The target is an alpha/beta hydrolase from Cyanophyceae, possibly a single domain of it: MSQNLSDGERSRLGRVNLDAFFSHLNFLVDNPEAIETIPDNSTVVYQGTGDLWVDAQNANLAAQAIVNGENVHLLYLSDFP

The starting antibody Fv, with its heavy chain (HC) and light chain (LC) each numbered sequentially, is: VH: EVQLVQSGPELKKPGASVKVSCKASGYTFTEVLFNWVRQAPGQGLEWMGWIFTVMSPLTYADDFKGRFVFSLDTSVSTAYLQISSLKAEDTAVYYCERIRSLENWGQGTLVTVSS VL: DIQVTQSPSSLSASVGDRVTITCITSTDIKNNLNWYQQKPGKVPKLLISGASTLQPGVPSRFSGSGSGTDFTLTISSLQPEDVATYYCLQKHNFSLTFGQGTKVEIK

The two are predicted to dock like this:
Amino acid sequence: MSQNLSDGERSRLGRVNLDAFFSHLNFLVDNPEAIETIPDNSTVVYQGTGDLWVDAQNANLAAQAIVNGENVHLLYLSDFP
Amino acid sequence: EVQLVQSGPELKKPGASVKVSCKASGYTFTEVLFNWVRQAPGQGLEWMGWIFTVMSPLTYADDFKGRFVFSLDTSVSTAYLQISSLKAEDTAVYYCERIRSLENWGQGTLVTVSS
Amino acid sequence: DIQVTQSPSSLSASVGDRVTITCITSTDIKNNLNWYQQKPGKVPKLLISGASTLQPGVPSRFSGSGSGTDFTLTISSLQPEDVATYYCLQKHNFSLTFGQGTKVEIK
Repeated sequence: MSQNLSDGERSRLGRVNLDAFFSHLNFLVDNPEAIETIPDNSTVVYQGTGDLWVDAQNANLAAQAIVNGENVHLLYLSDFP
Repeated sequence: EVQLVQSGPELKKPGASVKVSCKASGYTFTEVLFNWVRQAPGQGLEWMGWIFTVMSPLTYADDFKGRFVFSLDTSVSTAYLQISSLKAEDTAVYYCERIRSLENWGQGTLVTVSS
Repeated sequence: DIQVTQSPSSLSASVGDRVTITCITSTDIKNNLNWYQQKPGKVPKLLISGASTLQPGVPSRFSGSGSGTDFTLTISSLQPEDVATYYCLQKHNFSLTFGQGTKVEIK
């Protein structure tokens, strides 16, 4: 069964992932050595975003990336403020 | 290892439009931010704004709200900058820059606007 | 909008000299400042991220310091290949601002 995202769901997915992305960048400012743990050729996927629906969508993204042979690197927001 | 390849130079007349492409090669097109940066001849770098790959949220710097439009085509791993109603003062090199753990720059696209 | 004032706008120094370039921001940006080098005819290259983190492959004569509002790029011993324009970039709060640039030349 394929899922169509509403405009509100698309906005939510984009906003929550963008906020996670910038939280990660802010963490790297104070923890520059963490850059070494993230392969440049990896597909980064966020978890623990505070939005369970987004976490589920991101888990599906990670599963699809794995099926497509990509190297997935999971980032848990609980691992950084 | 990520390469950003931009489209070739453009020569345009005032009032025309241009679309600059920035293709990310070699891997994934998710969870990254593309900056667009302008450099007019003999001038410094100007940040124009960014677009994010997940559902395309974006922002424009104040001076670039209006005639400048960012977009993505994820199926071909390409970011675009479109400039409408070109003016002579739009003559510049336009760079794309990918931000994630490493920052990569495209080679730049010279847009020349001349009568 | 965060204002960035970079100084000097240009400088000329001898090989072996210590060179300092400063960026001052209108508000506290913590360590959210990068330094870029742009050699004539080339794309910008990231030298320093997070105010002080030297990027791979960048010579150790380059260093960055500061936090909050006052930031410095230092070249401890200027070399001929360091002729370039240098830019700081603040990236706090996801609205970015470049400094005006500092053109570095050899006497």

Every structure and effect described here is a computed prediction, and none has been confirmed by experiment.

The HC Phe52→Tyr variant is predicted to keep about the binding strength of the running best, here the starting design. Phe52, in CDR-H2, lies against the target's helical residues Asn17, Leu18 and Phe21. Tyrosine adds only a hydroxyl, yet the antibody docks differently, with Tyr52 against target Ala59, Ala62, Ala63 and Ile66. The tie therefore says little about how tyrosine suits the original site. The mutation is not kept.

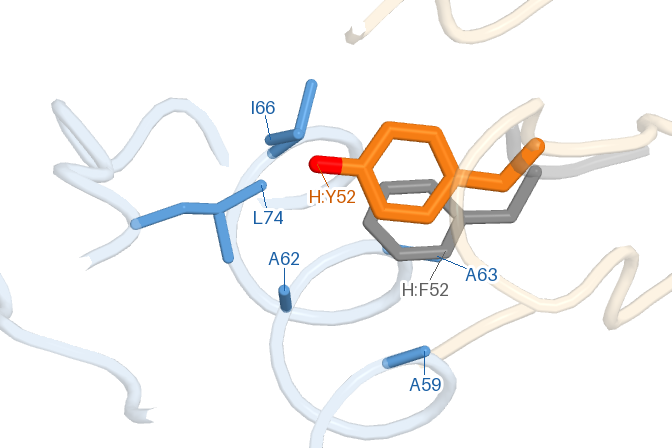
HC Phe52→Tyr near target Ala59, Ala62, Ala63 and Ile66, with the old binder laid onto the new pose, the old side chain gray, the new one orange and target residues blue. Throughout, dashed lines are the polar contacts of just the one model drawn; the description keeps to bonds found in a majority of the models.

For HC Phe52→Ile / HC Val54→Ala / LC Phe94→Thr, the predicted consequence is a large loss of binding. All three mutations shrink a side chain that touches the target: Phe52 at Asn17, Leu18 and Phe21, Val54 at Asn17, and Phe94, in CDR-L3, at Phe22. The variant cannot be placed reliably, so there are no new contacts to inspect. Lost nonpolar surface is a plausible cause, but no single mutation can be blamed.

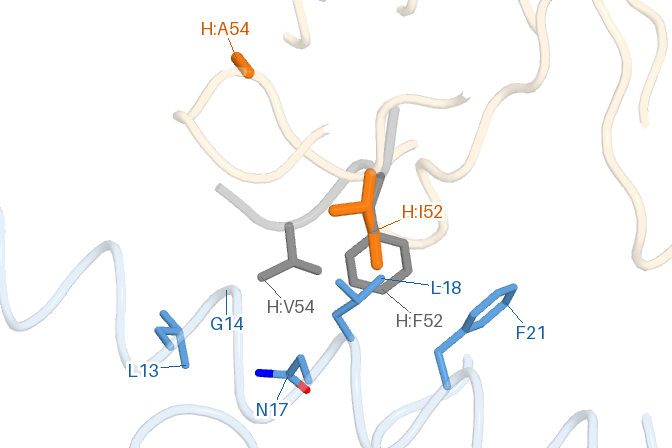
HC Phe52→Ile / HC Val54→Ala laid onto the earlier pose, beside target Leu13, Asn17, Leu18 and Phe21.

From what the model says, HC Phe52→Asn / HC Arg100→Ile / LC Asn31→Leu likely diminishes binding greatly. Arg100, in CDR-H3, hydrogen-bonds to the backbone of the target loop at Pro39, Asp40 and Ser42 and rests on Val44. An isoleucine side chain cannot make such bonds. Asn52 meanwhile gives up the aromatic ring, while LC Asn31 only grazes target Val29 and Asp30 to begin with. No dependable complex emerges, and either HC mutation could account for that.

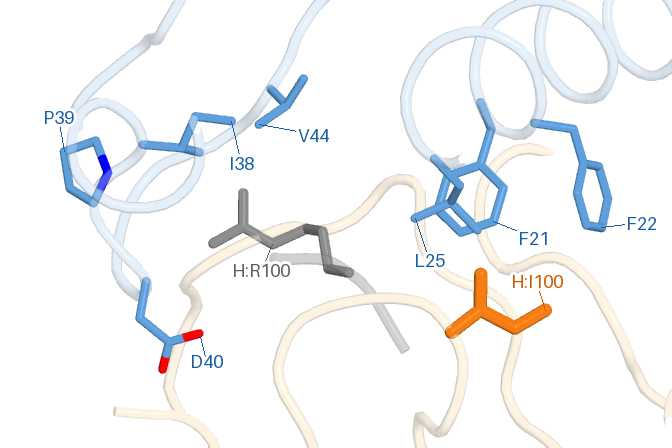
HC Arg100→Ile laid onto the earlier pose, beside target Ile38, Pro39, Asp40 and Val44.

With HC Thr28→Ile / LC Phe94→Tyr, predicted binding hardly moves. Tyr94 keeps the contact with target Phe22 and adds a hydrogen bond to Asp19. In CDR-H1, however, Thr28 sits against target Thr43, whereas Ile28 merely brushes Glu70. Elsewhere HC Glu31, Val54 and Ile99 reach target Asn17, Leu13 and Phe21 respectively, and HC Arg100 loses its bond to Pro39. Gains and losses may be cancelling, and the starting design remains the running best.

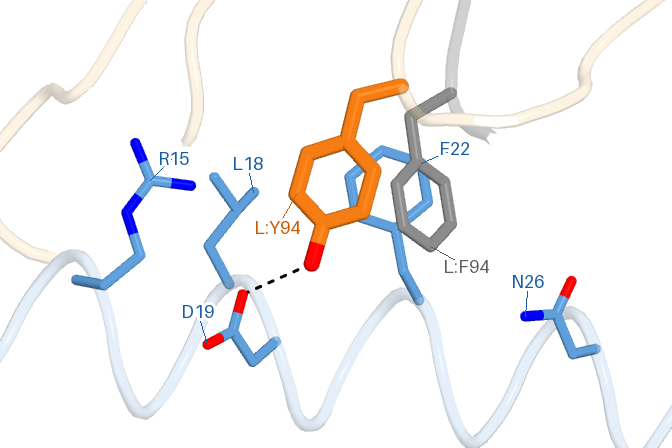
LC Phe94→Tyr with target Leu18, Asp19 and Phe22.

The HC Phe52→Asn / LC Phe94→Val variant is expected to bind the target far worse. It removes the ring that meets target Leu18 and Phe21 along with the ring that meets Phe22, and its position on the target becomes uncertain. A small polar amide is probably a poor partner for that nonpolar helix face, though this pair alone cannot separate the two mutations.

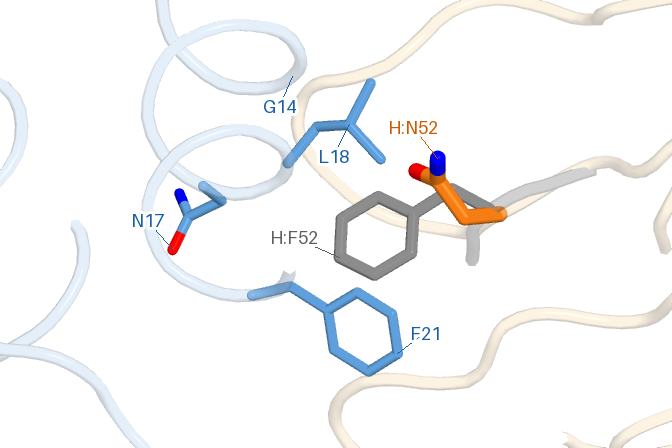
HC Phe52→Asn laid onto the earlier pose, beside target Asn17, Leu18 and Phe21.

Incorporating HC Val54→Leu / HC Ser101→Leu is predicted to reduce affinity sharply. Val54 touches target Asn17, and Ser101, in CDR-H3, touches Ile35. Both replacements are larger and hydrophobic, and leucine beside an isoleucine looks reasonable on paper. Yet the model settles on no binding mode. One of the leucines may fit badly in shape, but the contacts do not tell us.

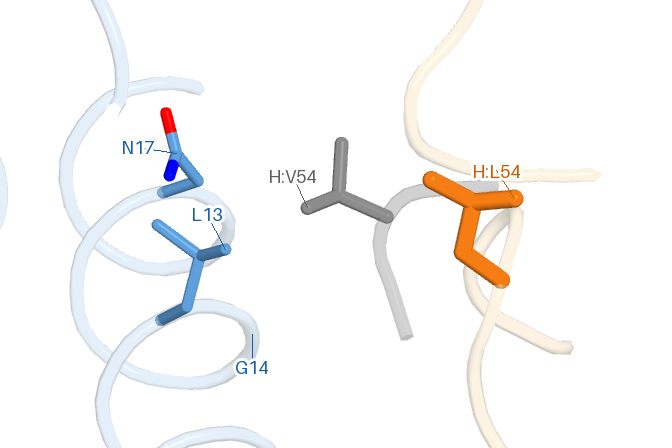
HC Val54→Leu laid onto the earlier pose, beside target Leu13, Gly14 and Asn17.

The interaction made by the HC Tyr27→Asn / HC Ile99→Val / HC Leu102→Phe variant roughly matches the running best in computed strength. Originally Tyr27 meets target Asn41, Ile99 meets Leu25, and Leu102 skims Asp40. The variant binds in another orientation, with Val99 on target Ile66 and neither Asn27 nor Phe102 in consistent contact. A tie reached in a different pose does not show that the original site tolerates these mutations, and they are dropped.

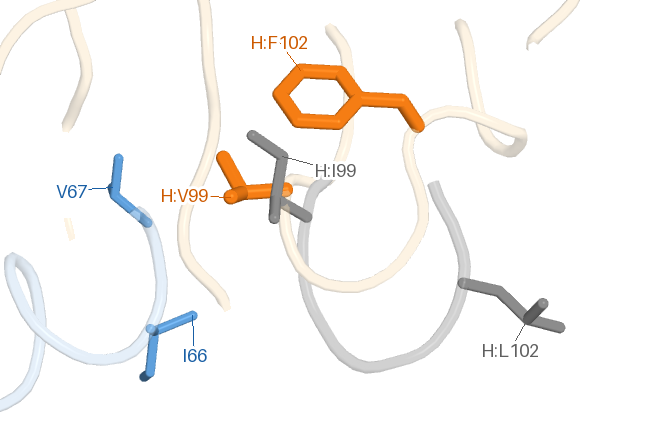
HC Ile99→Val / HC Leu102→Phe near target Ile66 and Val67, with the old binder laid onto the new pose.

For LC Phe94→Tyr alone, the predicted consequence is a gain in binding. The ring still lies against target Phe22, and the added hydroxyl can account for the new hydrogen bond to Asp19. Tyrosine seems to suit a spot where nonpolar surface borders a carboxylate. HC Val54 also picks up target Leu13, and HC Ile99 picks up Phe21. Since the same mutation only ties when paired with HC Thr28→Ile, the isoleucine probably carries a cost. This variant becomes the running best.

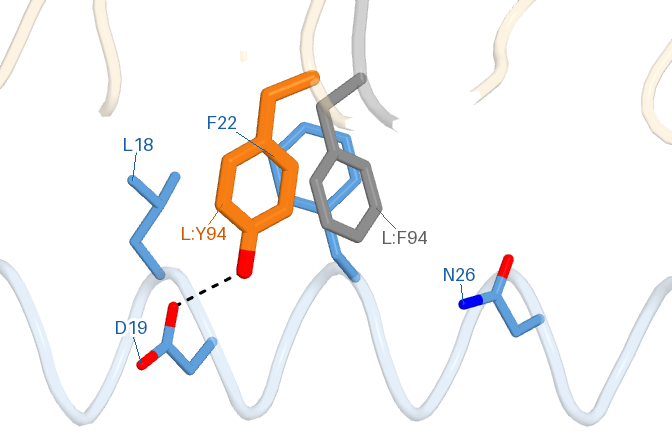
LC Phe94→Tyr with target Leu18, Asp19, Phe22 and Asn26.

According to the model, HC Glu31→Asn / HC Ser101→Gln / LC Asn32→Lys likely enhances binding greatly. HC Glu31 touches target Asn17, Val44 and Tyr46. Asn31 keeps Tyr46 and hydrogen-bonds to the backbone of Val44, in a strand, where a neutral amide has the advantage of being able to donate as well as accept.

The other two positions gain reach. In the running best, HC Ser101 only grazes target Leu28, Ile35 and Ile38, but Gln101 settles against Ile38. LC Lys32 likewise turns glancing contacts with Asn26 and Val29 into a firm one with Asn26. HC Tyr27 and Thr30 also gain target Glu70 and Thr43 respectively. The credit cannot be divided among the three mutations, and all are carried into the new running best.

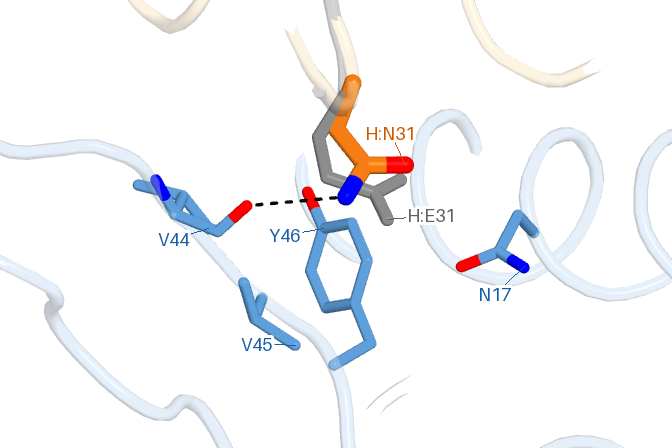
HC Glu31→Asn with target Asn17, Val44, Val45 and Tyr46.

HC Phe52→Asn / HC Met55→Asn / HC Leu58→Pro impairs predicted binding severely. All three lie in CDR-H2. Met55 stretches across target Arg10, Leu13 and Gly14, so the two asparagines strip away much of the loop's nonpolar contact with the helix. Leu58 has no regular partner on the target, but proline restricts the backbone and could reshape the loop. Without a trustworthy pose, these remain inferences.

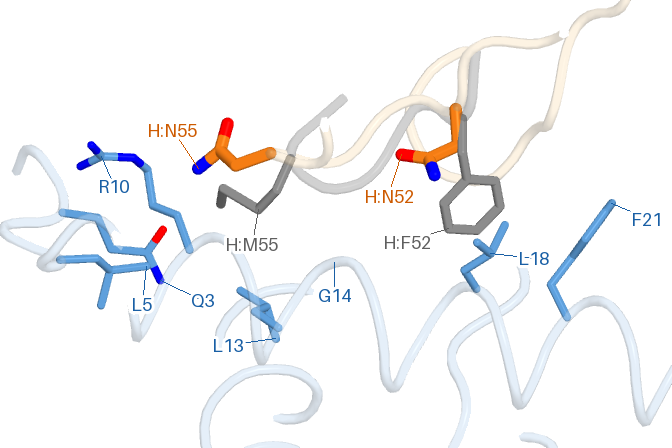
HC Phe52→Asn / HC Met55→Asn laid onto the earlier pose, beside target Arg10, Leu13, Gly14, Leu18 and Phe21.

The HC Asn31→Ile / HC Phe52→Asn / HC Gln101→Lys variant is expected to bind much more weakly. Ile31 lacks an amide to offer the backbone of target Val44, Asn52 again removes the ring from Leu18 and Phe21, and Lys101 brings a charge next to Ile38. The docking is unresolved. Because Asn52 appears in other variants with similarly large losses, we learn little about the other two mutations.

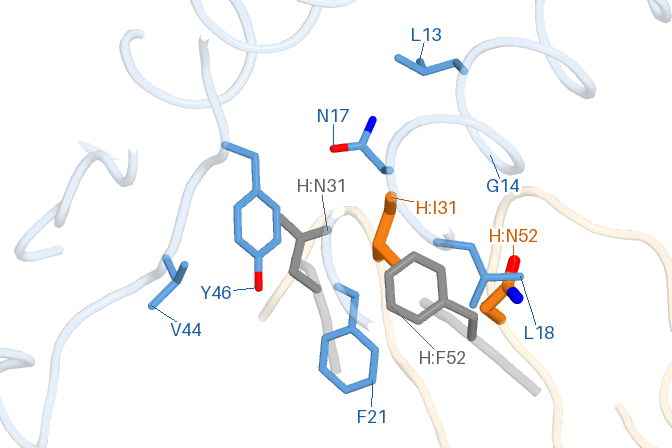
HC Asn31→Ile / HC Phe52→Asn laid onto the earlier pose, beside target Leu18, Phe21, Val44 and Tyr46.

Incorporating HC Asn31→Val / HC Met55→Val is predicted to cut affinity steeply. Here Phe52 is intact, yet the model still finds no reliable arrangement. The Val31 side chain cannot hydrogen-bond to target Val44, and the short, branched Val55 probably cannot span Arg10, Leu13 and Gly14 as methionine does. Either or both may be responsible.

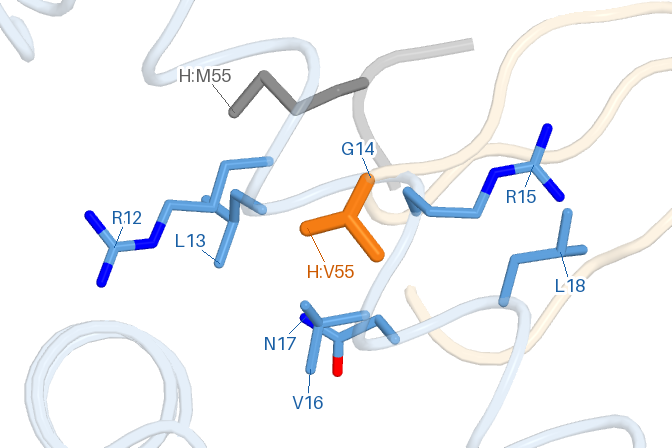
HC Met55→Val laid onto the earlier pose, beside target Leu13, Gly14 and Asn17.

The interaction made by the HC Tyr27→His / HC Phe52→Leu variant loses much of its computed strength against the running best. His27 replaces a ring touching target Glu70 with a smaller one. Leu52 stays hydrophobic but lacks the flat face that phenylalanine presents to Asn17, Leu18 and Phe21. No convincing pose results. Taken with the Ile52 variant, this suggests that hydrophobicity alone is not enough at position 52, although neither mutation is tested by itself.

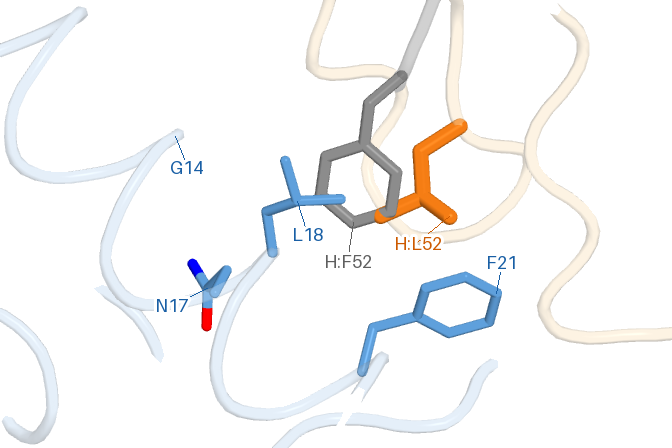
HC Phe52→Leu with target Gly14, Asn17, Leu18 and Phe21.

For HC Phe52→Tyr / LC Tyr94→Val, the predicted consequence is a gain in binding. Tyr52 now stays on target Asn17, Leu18 and Phe21 and adds a hydrogen bond to the Asn17 backbone. Val94 gives up the bond to Asp19 and scarcely reaches Phe22. Elsewhere HC Thr28 gains target Thr43, HC Pro57 gains Leu18 and HC Arg100 makes a further bond to Ser42, while HC Tyr27 leaves Glu70.

The contacts point to Tyr52, but the pair is not separated, and Tyr52 only ties in the starting design, so its value seems to depend on context. The result also shows that a ring at LC position 94 is dispensable here, which makes Asn52 the likelier cause of the earlier Asn52 / Val94 loss. Both mutations enter the running best.

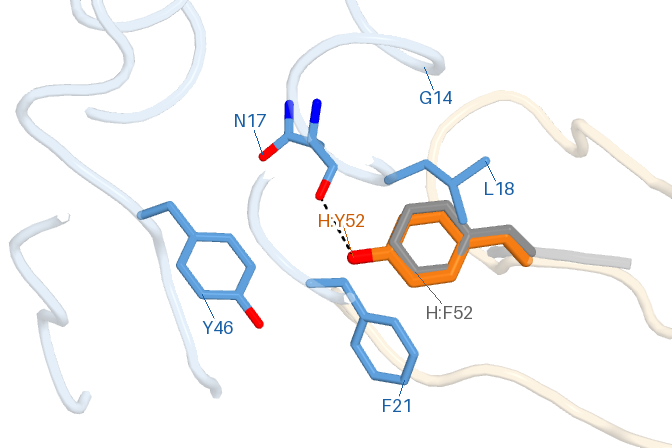
HC Phe52→Tyr with target Asn17, Leu18, Phe21 and Tyr46.

From what the model says, HC Val54→Phe / LC Gly50→Asp likely diminishes binding greatly. Val54 fits against target Leu13 and Asn17, where a phenyl ring may be too bulky. LC Gly50, in CDR-L2, lightly touches target Val29, and aspartate would add both volume and charge beside that nonpolar residue. The variant has no well-defined pose to decide between these explanations, and the running best stands.

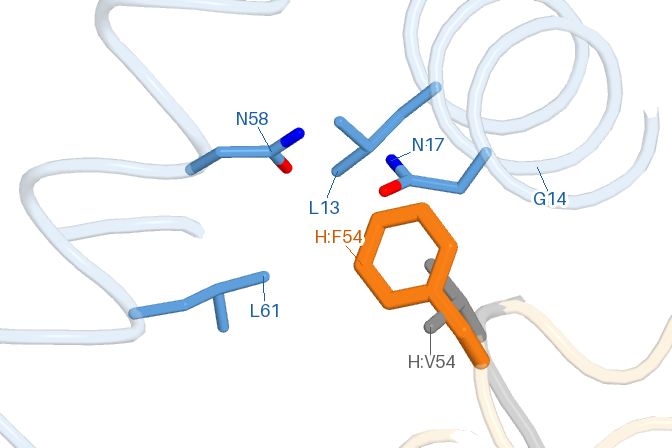
HC Val54→Phe laid onto the earlier pose, beside target Leu13, Gly14 and Asn17.

The best design overall carries HC Glu31→Asn / HC Phe52→Tyr / HC Ser101→Gln / LC Asn32→Lys / LC Phe94→Val. It has a confidently modelled interface and is predicted to bind far better than the starting design. Its sequence is: VH: EVQLVQSGPELKKPGASVKVSCKASGYTFTNVLFNWVRQAPGQGLEWMGWIYTVMSPLTYADDFKGRFVFSLDTSVSTAYLQISSLKAEDTAVYYCERIRQLENWGQGTLVTVSS VL: DIQVTQSPSSLSASVGDRVTITCITSTDIKNKLNWYQQKPGKVPKLLISGASTLQPGVPSRFSGSGSGTDFTLTISSLQPEDVATYYCLQKHNVSLTFGQGTKVEIK

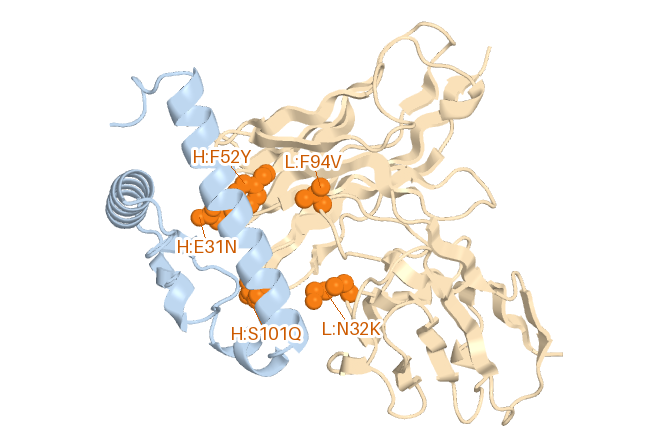
The whole final complex, with the target pale blue, the binder pale orange and the side chains that differ from the start as orange spheres.

On the target's helical face, the predictions favor broad nonpolar cover. HC position 52 appears to need an aromatic ring against Asn17, Leu18 and Phe21, and tyrosine there can also bond to the backbone. Around it, a compact HC Val54 and a long HC Met55 cover target Leu13 and its neighbors, while HC Leu33, Trp50, Pro57 and Ile99 together cover Leu18, Phe21, Phe22 and Leu25. LC position 94 is more permissive: tyrosine helps on its own, and valine serves alongside HC Tyr52.

Along the target's loop and strand, the predictions favor polar side chains that can bond to backbone. In the final model HC Arg100 holds Pro39, Asp40 and Ser42, HC Gln101 bonds to Ile38 and Asp40, HC Thr28 to Ser42, and HC Asn31 to Val44. At the edge of the site, LC Lys32 lies along target Asn26 and Val29, and LC Asn31 bonds to Asp30.

The predictions disfavor variants with a non-aromatic residue at HC 52, a larger or smaller one at HC 54, a shorter one at HC 55, or an aliphatic one at HC 28, 31, 100 or 101. These warnings come from combined mutations, so they are firmest where the pattern recurs most, at HC position 52.